Scientist: The starting design is a nanobody against a Holliday junction resolvase from the TACK group of archaea, possibly just one domain of it.

The target sequence: MNRQYARGRAYEYKALIKLREEGWLAQRSAASHSPIDIFAGKGAQTVLIQIKSGKARVKEADRQVLREWAQAFNAKAEIWHFQKRKAISVELVFP

The nanobody sequence: EVQLVESGGGLVQAGDSLRLSCTASGRTHGLFNKAWFRQAPGKEREFVSVIDTVLGNTDYADSVRGRFSISADSAKNTVYLQMNSLKPEDTAVYYCAVGRGYDPDGVSLPESYSHWGQGTQVTVSS

Structure prediction before any mutation:
């Protein structure tokens, strides 16, 4: 099993737990290579989240895809950055 | 808007323990890095401890490692600082801070935190 892939799956589960603790209805996307890893809703708010693990940088083109999806869903878009033994970083992509 | 309310400060003797609390309210989504800083008279504000409330990872300044313990209760939106074996050098105003932590290597830097409490005084007499 690819360690980075397994670590990314673990981070997605941690993100889901945290969102549900905060009262969001949240679910993982099943599609591989999807720009959206987690869809979450709470009241009138929707947030679309991409999970990134490791040191790889997100390209601006990828951010633009997230913005397009957020606009289509009338939602916010975030990238949650996880690195081994480092604090989480939450990047606001849209609005 | 986000509000942070600290409590638990006070005057204690060297060797005593004290527990600080910080409760967040408002639009707290995404502010998952919760930290304590402190500032003694005449000194710059310094990092004490941080917890990543998604992964549970913690870190501490060397001066408090082994004596202080940070924890969080996500259901109460509260972070705690347990301070044991207090020393006169721990005397300071203690500030709670929360942030998104866009630079994970910078969690000891005040710039990584977007919201701050008003602080609670801890005074340790010898």
């Amino acid at each position: 099993m690819n360690r980075q892939y397994a670590r990314g799956r673990a981070y997605e589960y941690k993100a889901l737990i945290k969102l549900r603790e905060e009262g969001w209805l949240a679910q993982r996307s099943a599609a591989s290579h999807s720009p959206i890893d987690i869809f979450a809703g709470k009241g009138a708010q929707t947030v679309l989240i991409q999970i990134k693990s490791g040191k790889a940088r997100v390209k601006e083109a990828d951010r633009q895809v997230l913005r397009e999806w957020a606009q289509a869903f009338n939602a916010k878009a975030e990238i949650w950055h996880f690195q081994k033994r480092k604090a989480i970083s939450v990047e606001l992509v849209f609005p | 808007e986000v509000q942070l309310v600290e409590s638990g400060g006070g005057l204690v003797q060297a060797g005593d323990s004290l527990r600080l609390s910080c409760t967040a309210s408002g639009r707290t989504h995404g502010l998952f890095n919760k930290a304590w800083f402190r500032q003694a008279p005449g000194k710059e504000r310094e990092f004490v401890s941080v917890i990543d409330t998604v992964l549970g990872n913690t870190d501490y300044a060397d001066s408090v490692r082994g004596r202080f313990s940070i924890s969080a209760d996500s259901a109460k939106n509260t972070v705690y600082l347990q301070m044991n074996s207090l020393k006169p050098e721990d005397t300071a105003v203690y500030y709670c801070a929360v942030g998104r932590g866009y630079d994970p290597d910078g969690v000891s830097l005040p710039e990584s935190y977007s919201h701050w409490g008003q602080g609670t005084q801890v005074t340790v007499s010898s």

How does it sit?

Colleague: All structures and outcomes here are computed, and none is measured. Numbering runs sequentially along each chain, without an antibody scheme.

The nanobody's Phe32, in CDR1, rests against the target's Lys18, Glu22, Trp80, Ile88 and Val90, with His29 nearby. In CDR2, Val54 and Leu55 cover a patch around the target's Lys14 and Phe82. CDR3 follows the target's strand at Ser89 and Val90.

Scientist: What does histidine 29 to serine do?

Colleague: His29 hydrogen-bonds to the target's Glu22 and Glu78 and lies against its Trp24. With serine, the modelled interaction gets much weaker, and no reliable pose emerges. Serine is probably too short to reach the glutamates, and it has no ring to cover the tryptophan.

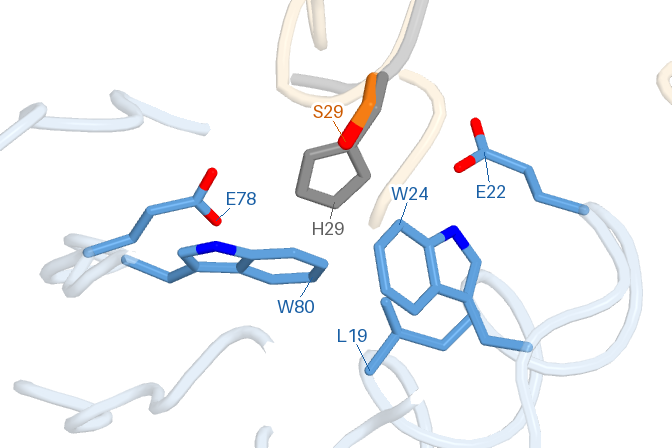
Histidine 29 to serine on the baseline pose near Glu22, Trp24 and Glu78, with the old side chain gray, the new one orange and target residues blue. Throughout, dashed lines are the polar contacts of just the one model drawn; some don't hold up in repeat predictions, and the text doesn't count them.

Scientist: So the start remains our baseline, the best design so far. What about tyrosine 102 to aspartate, proline 104 to glycine, valine 107 to leucine and serine 114 to alanine?

Colleague: In CDR3, Tyr102's backbone bonds to the target's Ser89, Pro104 leans on its Lys86, and Val107 grazes its Ala87. Ser114 has no lasting partner. The set is expected to hurt badly, leaving the placement uncertain. Glycine for proline may loosen the loop, but no mutation is isolated.

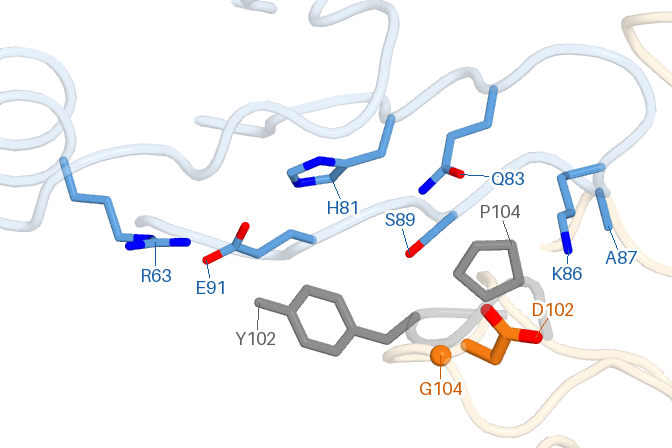
Tyrosine 102 to aspartate and proline 104 to glycine on the baseline pose, near the target's Lys86 and Ser89.

Scientist: Phenylalanine 32 to valine, leucine 55 to phenylalanine, glycine 101 to asparagine and aspartate 105 to asparagine?

Colleague: Phe32 fills the central patch, and Leu55 meets the target's Tyr11, Lys14 and Phe82. Gly101's backbone bonds to its Ser89, and Asp105 forms a salt bridge with its Lys86. The modelled interaction weakens sharply, with no dependable pose. Valine may leave a gap where the ring sat.

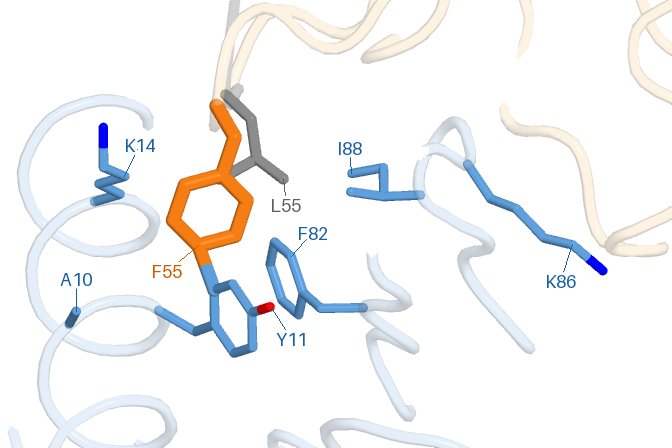
Leucine 55 to phenylalanine beside the target's Tyr11, Lys14 and Phe82.

Scientist: And asparagine 33 to arginine with threonine 53 to proline?

Colleague: Asn33 hydrogen-bonds to the target's Ile88 backbone, and Thr53 to its Lys18. This pair is expected to hurt greatly, and the docking becomes unreliable. Proline has no hydroxyl for the lysine, and arginine may be too long for its site.

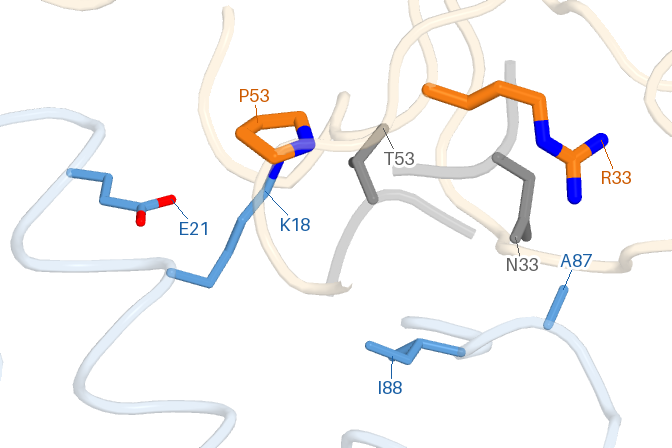
Asparagine 33 to arginine and threonine 53 to proline, near the target's Lys18 and Ile88.

Scientist: Take aspartate 52 to phenylalanine, threonine 53 to glutamine, aspartate 103 to lysine and valine 107 to methionine.

Colleague: Asp52 sits against the target's Ala87 and Ile88, bonding to the latter's backbone. Thr53 holds the target's Lys18, while Asp103 and Val107 touch little or nothing. The modelled interaction is far weaker and the pose doubtful. Phenylalanine cannot replace aspartate's hydrogen bond, which may contribute.

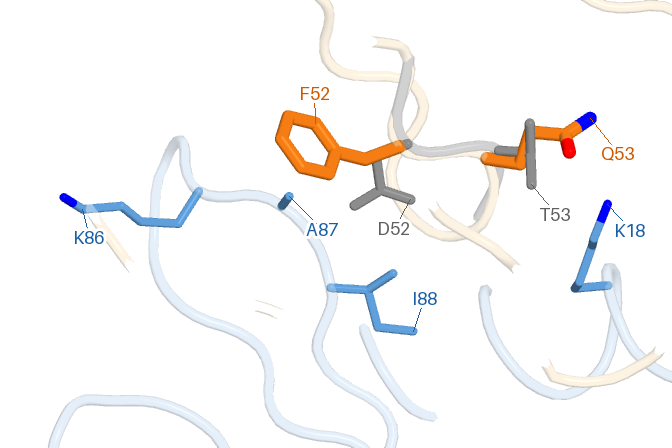
Aspartate 52 to phenylalanine and threonine 53 to glutamine on the baseline pose, near the target's Lys18, Ala87 and Ile88.

Scientist: How about aspartate 52 to asparagine, asparagine 57 to threonine, glycine 101 to glutamate and tyrosine 102 to arginine?

Colleague: Asp52 and Asn57 bond to the target's backbone at Ile88 and Lys86 respectively, and the other two to its Ser89. Together the mutations are expected to hurt severely, with no clear placement. A side chain at 101 might crowd the strand.

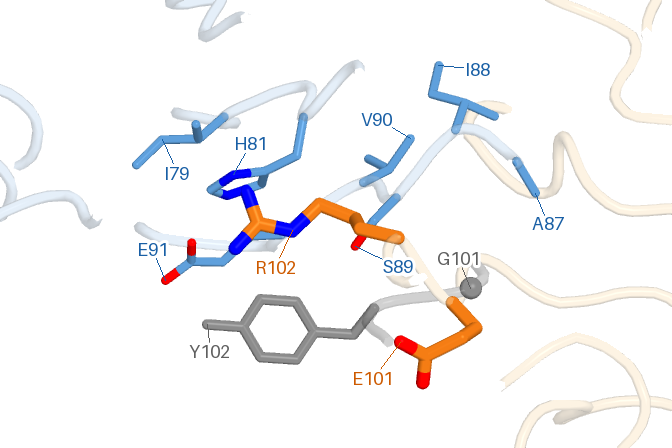
Glycine 101 to glutamate and tyrosine 102 to arginine on the baseline pose, beside the target's Ser89 and Val90.

Scientist: What if the only mutation is tyrosine 102 to valine?

Colleague: Tyr102 meets the target's Ser89 through its backbone. The modelled interaction stays about the same, so the baseline stands. Valine only brushes Ser89, suggesting that neither the ring nor that bond is essential.

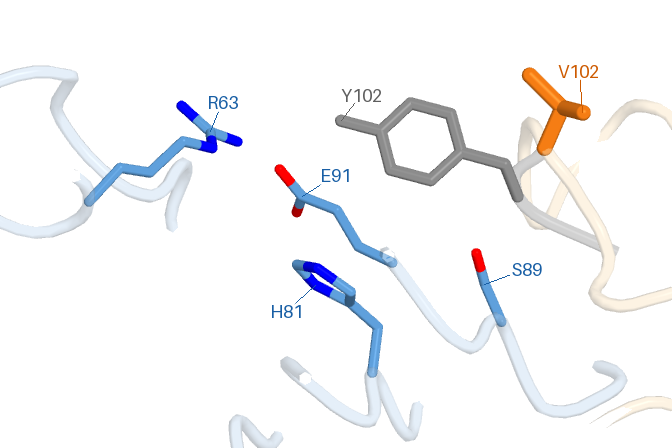
Tyrosine 102 to valine near the target's Ser89 and Glu91.

Scientist: Glycine 30 to alanine, asparagine 57 to aspartate, arginine 100 to tyrosine and glycine 101 to arginine?

Colleague: Gly30 skims the target's Val90. Arg100 pairs backbones with that valine and lies across it and the target's Leu92. Asn57 and Gly101 make the bonds just described. A much weaker modelled interaction follows, without a trustworthy pose. Added bulk along the strand could be responsible.

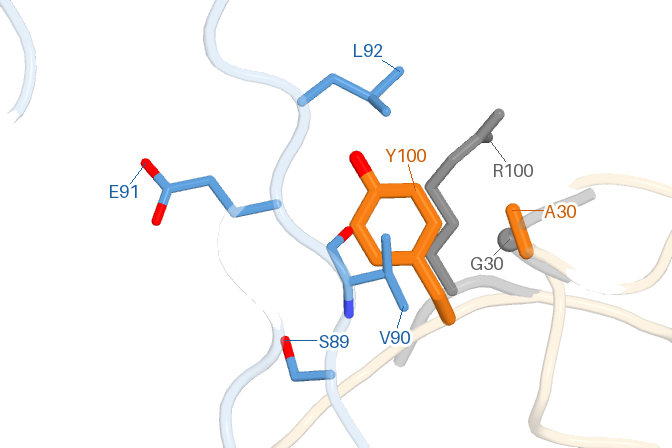
Arginine 100 to tyrosine and glycine 30 to alanine on the baseline pose, near the target's Val90 and Leu92.

Scientist: Consider phenylalanine 32 to glycine with arginine 100 to asparagine.

Colleague: Both old side chains cover the target's Val90, and Phe32 also reaches its Trp80 and Ile88. The variant is expected to hurt a great deal and finds no settled position. Shrinking both probably leaves this hydrophobic surface uncovered.

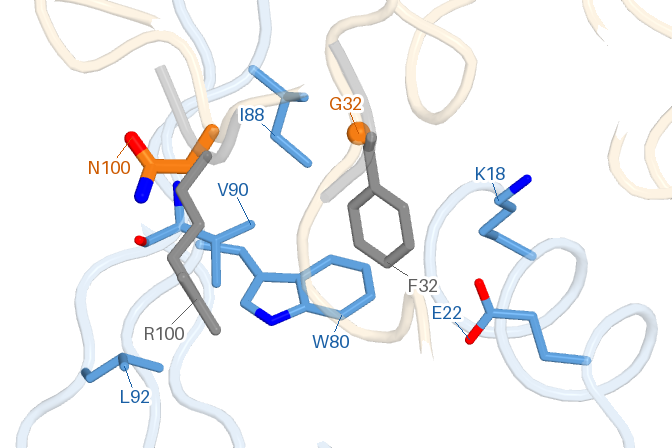
Phenylalanine 32 to glycine and arginine 100 to asparagine on the baseline pose, near the target's Trp80, Val90 and Leu92.

Scientist: And phenylalanine 32 to leucine, arginine 100 to tyrosine, tyrosine 102 to phenylalanine and aspartate 105 to glutamine?

Colleague: These cover the same patch and touch the target's Ser89 and Lys86. The modelled interaction gets far weaker, and the pose is uncertain. Leucine and tyrosine retain nonpolar surface, so shape may matter too, though the blame cannot be divided.

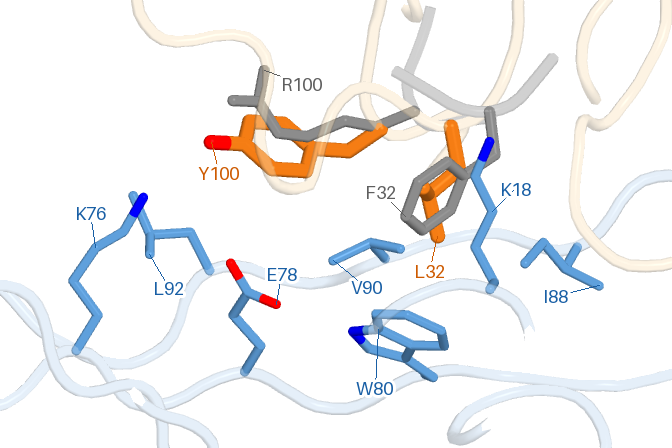
Phenylalanine 32 to leucine and arginine 100 to tyrosine, near the target's Trp80, Ile88 and Val90.

Scientist: What about aspartate 103 to glycine?

Colleague: Asp103, in CDR3, has no steady partner on the target. The modelled interaction gets stronger, and this variant becomes the baseline. Gly103 has no steady partner either, and Asp105's salt bridge to the target's Lys86 disappears. The contacts don't explain the gain; perhaps glycine lets the loop bend more easily.

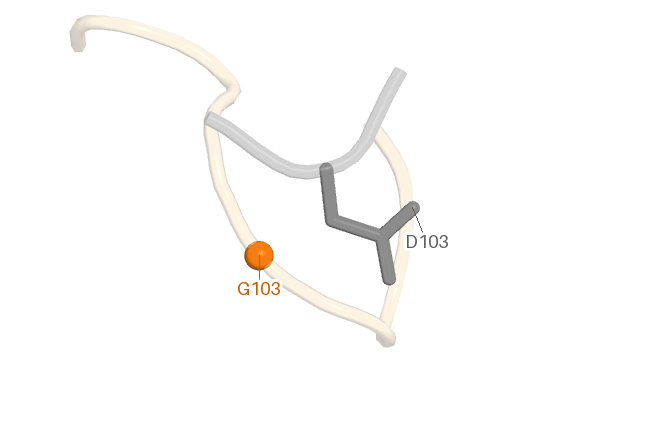
Aspartate 103 to glycine, with the old binder laid onto the new pose and no target residue close enough to draw.

Scientist: From there, arginine 27 to glutamine, glycine 30 to leucine, threonine 53 to glutamate and arginine 100 to valine?

Colleague: Arg27 sits near the target's like-charged Lys76. Gly30 and Arg100 meet its Val90, and Thr53 its Lys18. The combination is expected to hurt heavily, with no convincing pose. Any relief of repulsion may be outweighed by crowding at 30 or lost packing at 100.

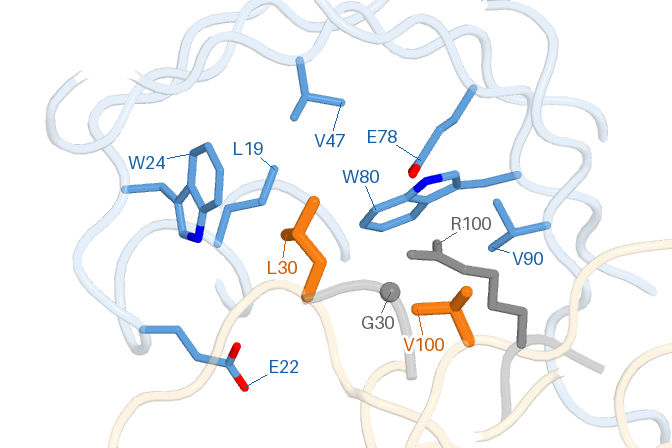
Arginine 100 to valine and glycine 30 to leucine, near the target's Trp80 and Val90.

Scientist: Arginine 27 to threonine, histidine 29 to phenylalanine, leucine 55 to phenylalanine and glycine 101 to phenylalanine?

Colleague: Arg27 neighbors the target's Lys76, His29 bonds to its glutamates, and Leu55 lies against its Tyr11 and Phe82. Gly101 now just grazes its Ile88 and Ser89. The modelled interaction weakens greatly, and the placement is unclear. Phenylalanine at 29 keeps a ring but loses the hydrogen bonding, one plausible cause.

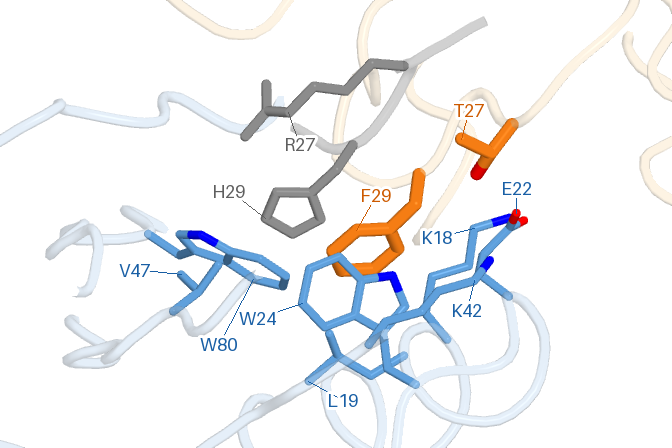
Histidine 29 to phenylalanine and arginine 27 to threonine, near the target's Glu22 and Trp24.

Scientist: How does aspartate 52 to isoleucine fare with leucine 55 to methionine?

Colleague: Asp52 bonds to the target's Ile88 backbone, and Leu55 covers its Tyr11, Lys14 and Phe82. The pair is expected to hurt badly, leaving no reliable pose. I suspect the lost polar group, since methionine resembles leucine, but neither is tested alone.

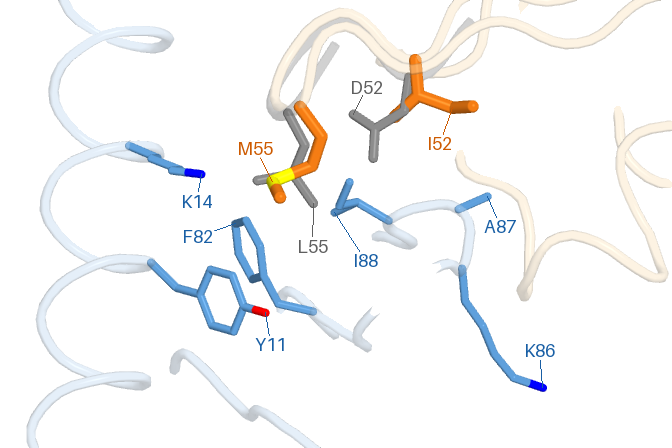
Leucine 55 to methionine and aspartate 52 to isoleucine, near the target's Tyr11, Phe82 and Ile88.

Scientist: And asparagine 33 to isoleucine with serine 112 to arginine?

Colleague: Asn33 bonds to the target's Ile88 backbone, and Ser112 has no steady contact. These are expected to help, and both join the baseline. Ile33 nestles against the target's Ala87 and Ile88, while Arg112 stays unpartnered. Framework Ser74 gains packing with the target's Glu21. His29 and Phe32 lose the target's Glu22, and Arg100 stops packing against its Val90. Nonpolar contact may suit position 33, though either mutation could be responsible.

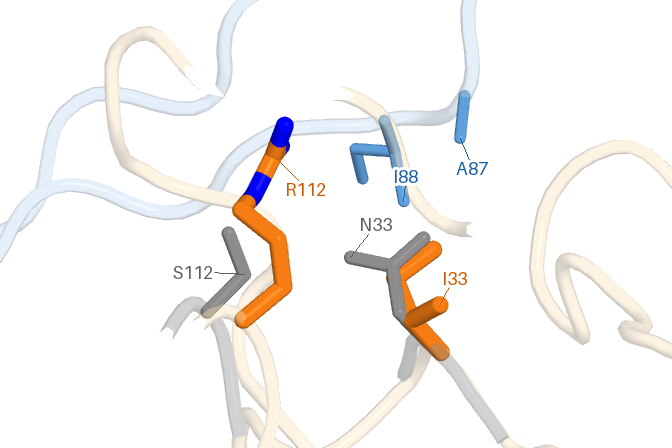
Asparagine 33 to isoleucine and serine 112 to arginine, with the target's Ala87 and Ile88.

Scientist: What does valine 107 to leucine do alone?

Colleague: Val107 grazes the target's Ala87. The modelled interaction is essentially unchanged, and the baseline stays. Leucine makes the same glancing contact, probably too peripheral to matter, and Ile33 loses its packing with the target's Ile88.

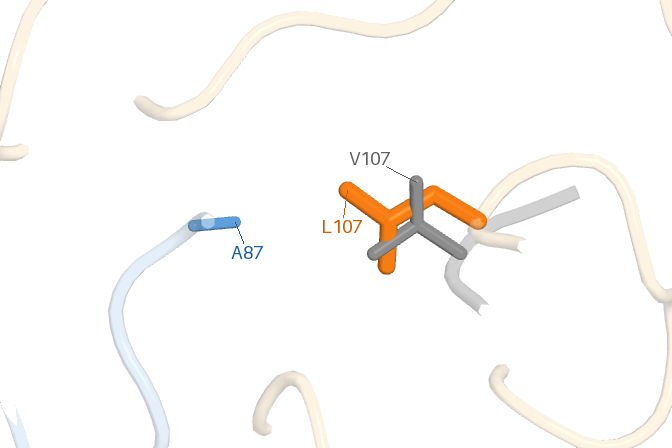
Valine 107 to leucine beside the target's Ala87.

Scientist: Phenylalanine 32 to histidine, isoleucine 33 to asparagine, glycine 103 to aspartate and glycine 106 to arginine?

Colleague: Phe32 and Ile33 sit around the target's Ile88, and neither glycine has a steady contact. The modelled interaction becomes much weaker, with the pose in doubt. This reverses two adopted mutations and puts a polar ring on a hydrophobic patch, and either could contribute.

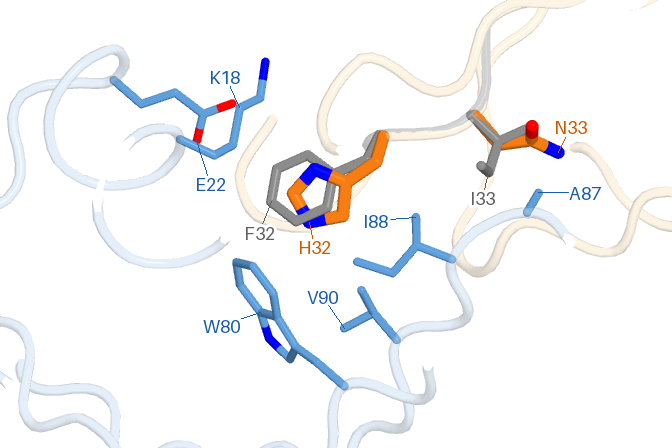
Phenylalanine 32 to histidine and isoleucine 33 to asparagine on the baseline pose, near the target's Trp80, Ile88 and Val90.

Scientist: What about threonine 53 to serine, tyrosine 102 to serine, proline 104 to aspartate and valine 107 to leucine?

Colleague: Thr53 bonds to the target's Lys18. Tyr102 skims its strand from Ser89 to Glu91, Val107 grazes its Ala87, and Pro104 now has no steady partner. The set is expected to help and becomes the baseline. Ser53 bonds to Lys18 through both backbone and side chain. Ser102, Asp104 and Leu107 only brush the target's Ser89, Lys86 and Ala87 respectively, and Ile33 loses its packing with the target's Ile88. A better hold on Lys18, or an acid near Lys86, might explain it. Leucine alone made no appreciable difference.

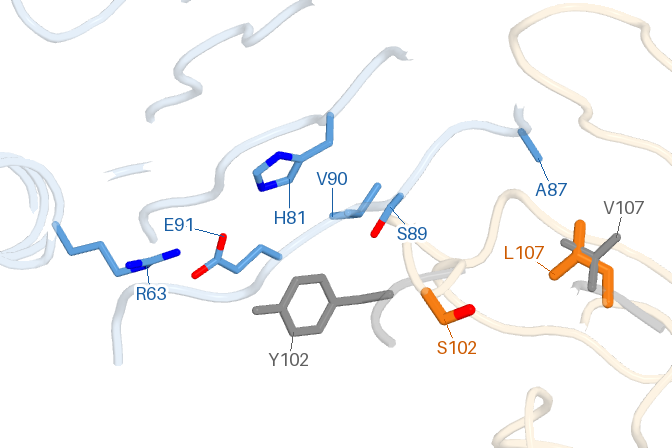
Tyrosine 102 to serine and valine 107 to leucine, near the target's Ala87, Ser89 and Glu91.

Scientist: Which design is best overall?

Colleague: That one, with a confidently predicted interface and a modelled interaction far stronger than the start's. It carries Ile33, Ser53, Ser102, Gly103, Asp104, Leu107 and Arg112.

Its sequence: EVQLVESGGGLVQAGDSLRLSCTASGRTHGLFIKAWFRQAPGKEREFVSVIDSVLGNTDYADSVRGRFSISADSAKNTVYLQMNSLKPEDTAVYYCAVGRGSGDDGLSLPERYSHWGQGTQVTVSS

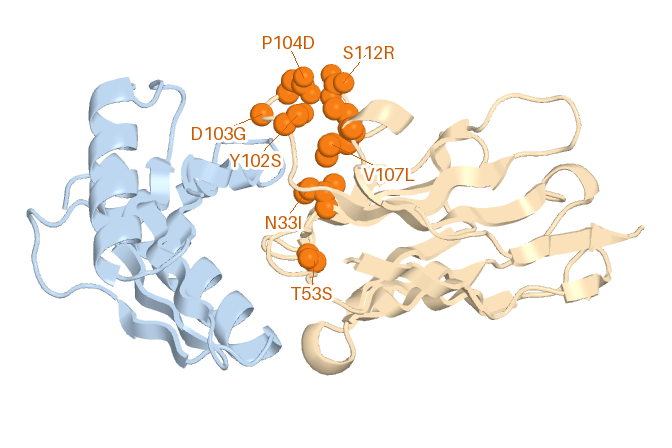
The final complex, with the target pale blue, the nanobody pale orange and side chains that differ from the start as orange spheres.

Scientist: What does this target want from a binder?

Colleague: The predictions favor histidine at 29, polar enough for the target's Glu78 and flat enough for its Trp24. They favor phenylalanine at 32 over the target's Trp80, Ile88 and Val90, and aliphatic side chains at 54 and 55 around its Phe82. Aspartate at 52 bonds to the target's Ile88 backbone, and a small hydroxyl at 53 meets its Lys18, as does framework Ser74. Arginine at 100 lies along the target's Val90 and Leu92, and glycine at 103 ends up bonding to its Lys86 through the backbone.

Positions 102 and 107 tolerate some change. The predictions argue against shrinking His29. They also discourage replacing Phe32, Asp52, Leu55 or Arg100, or adding bulk at Gly30 and Gly101, although that evidence comes only from combined mutations.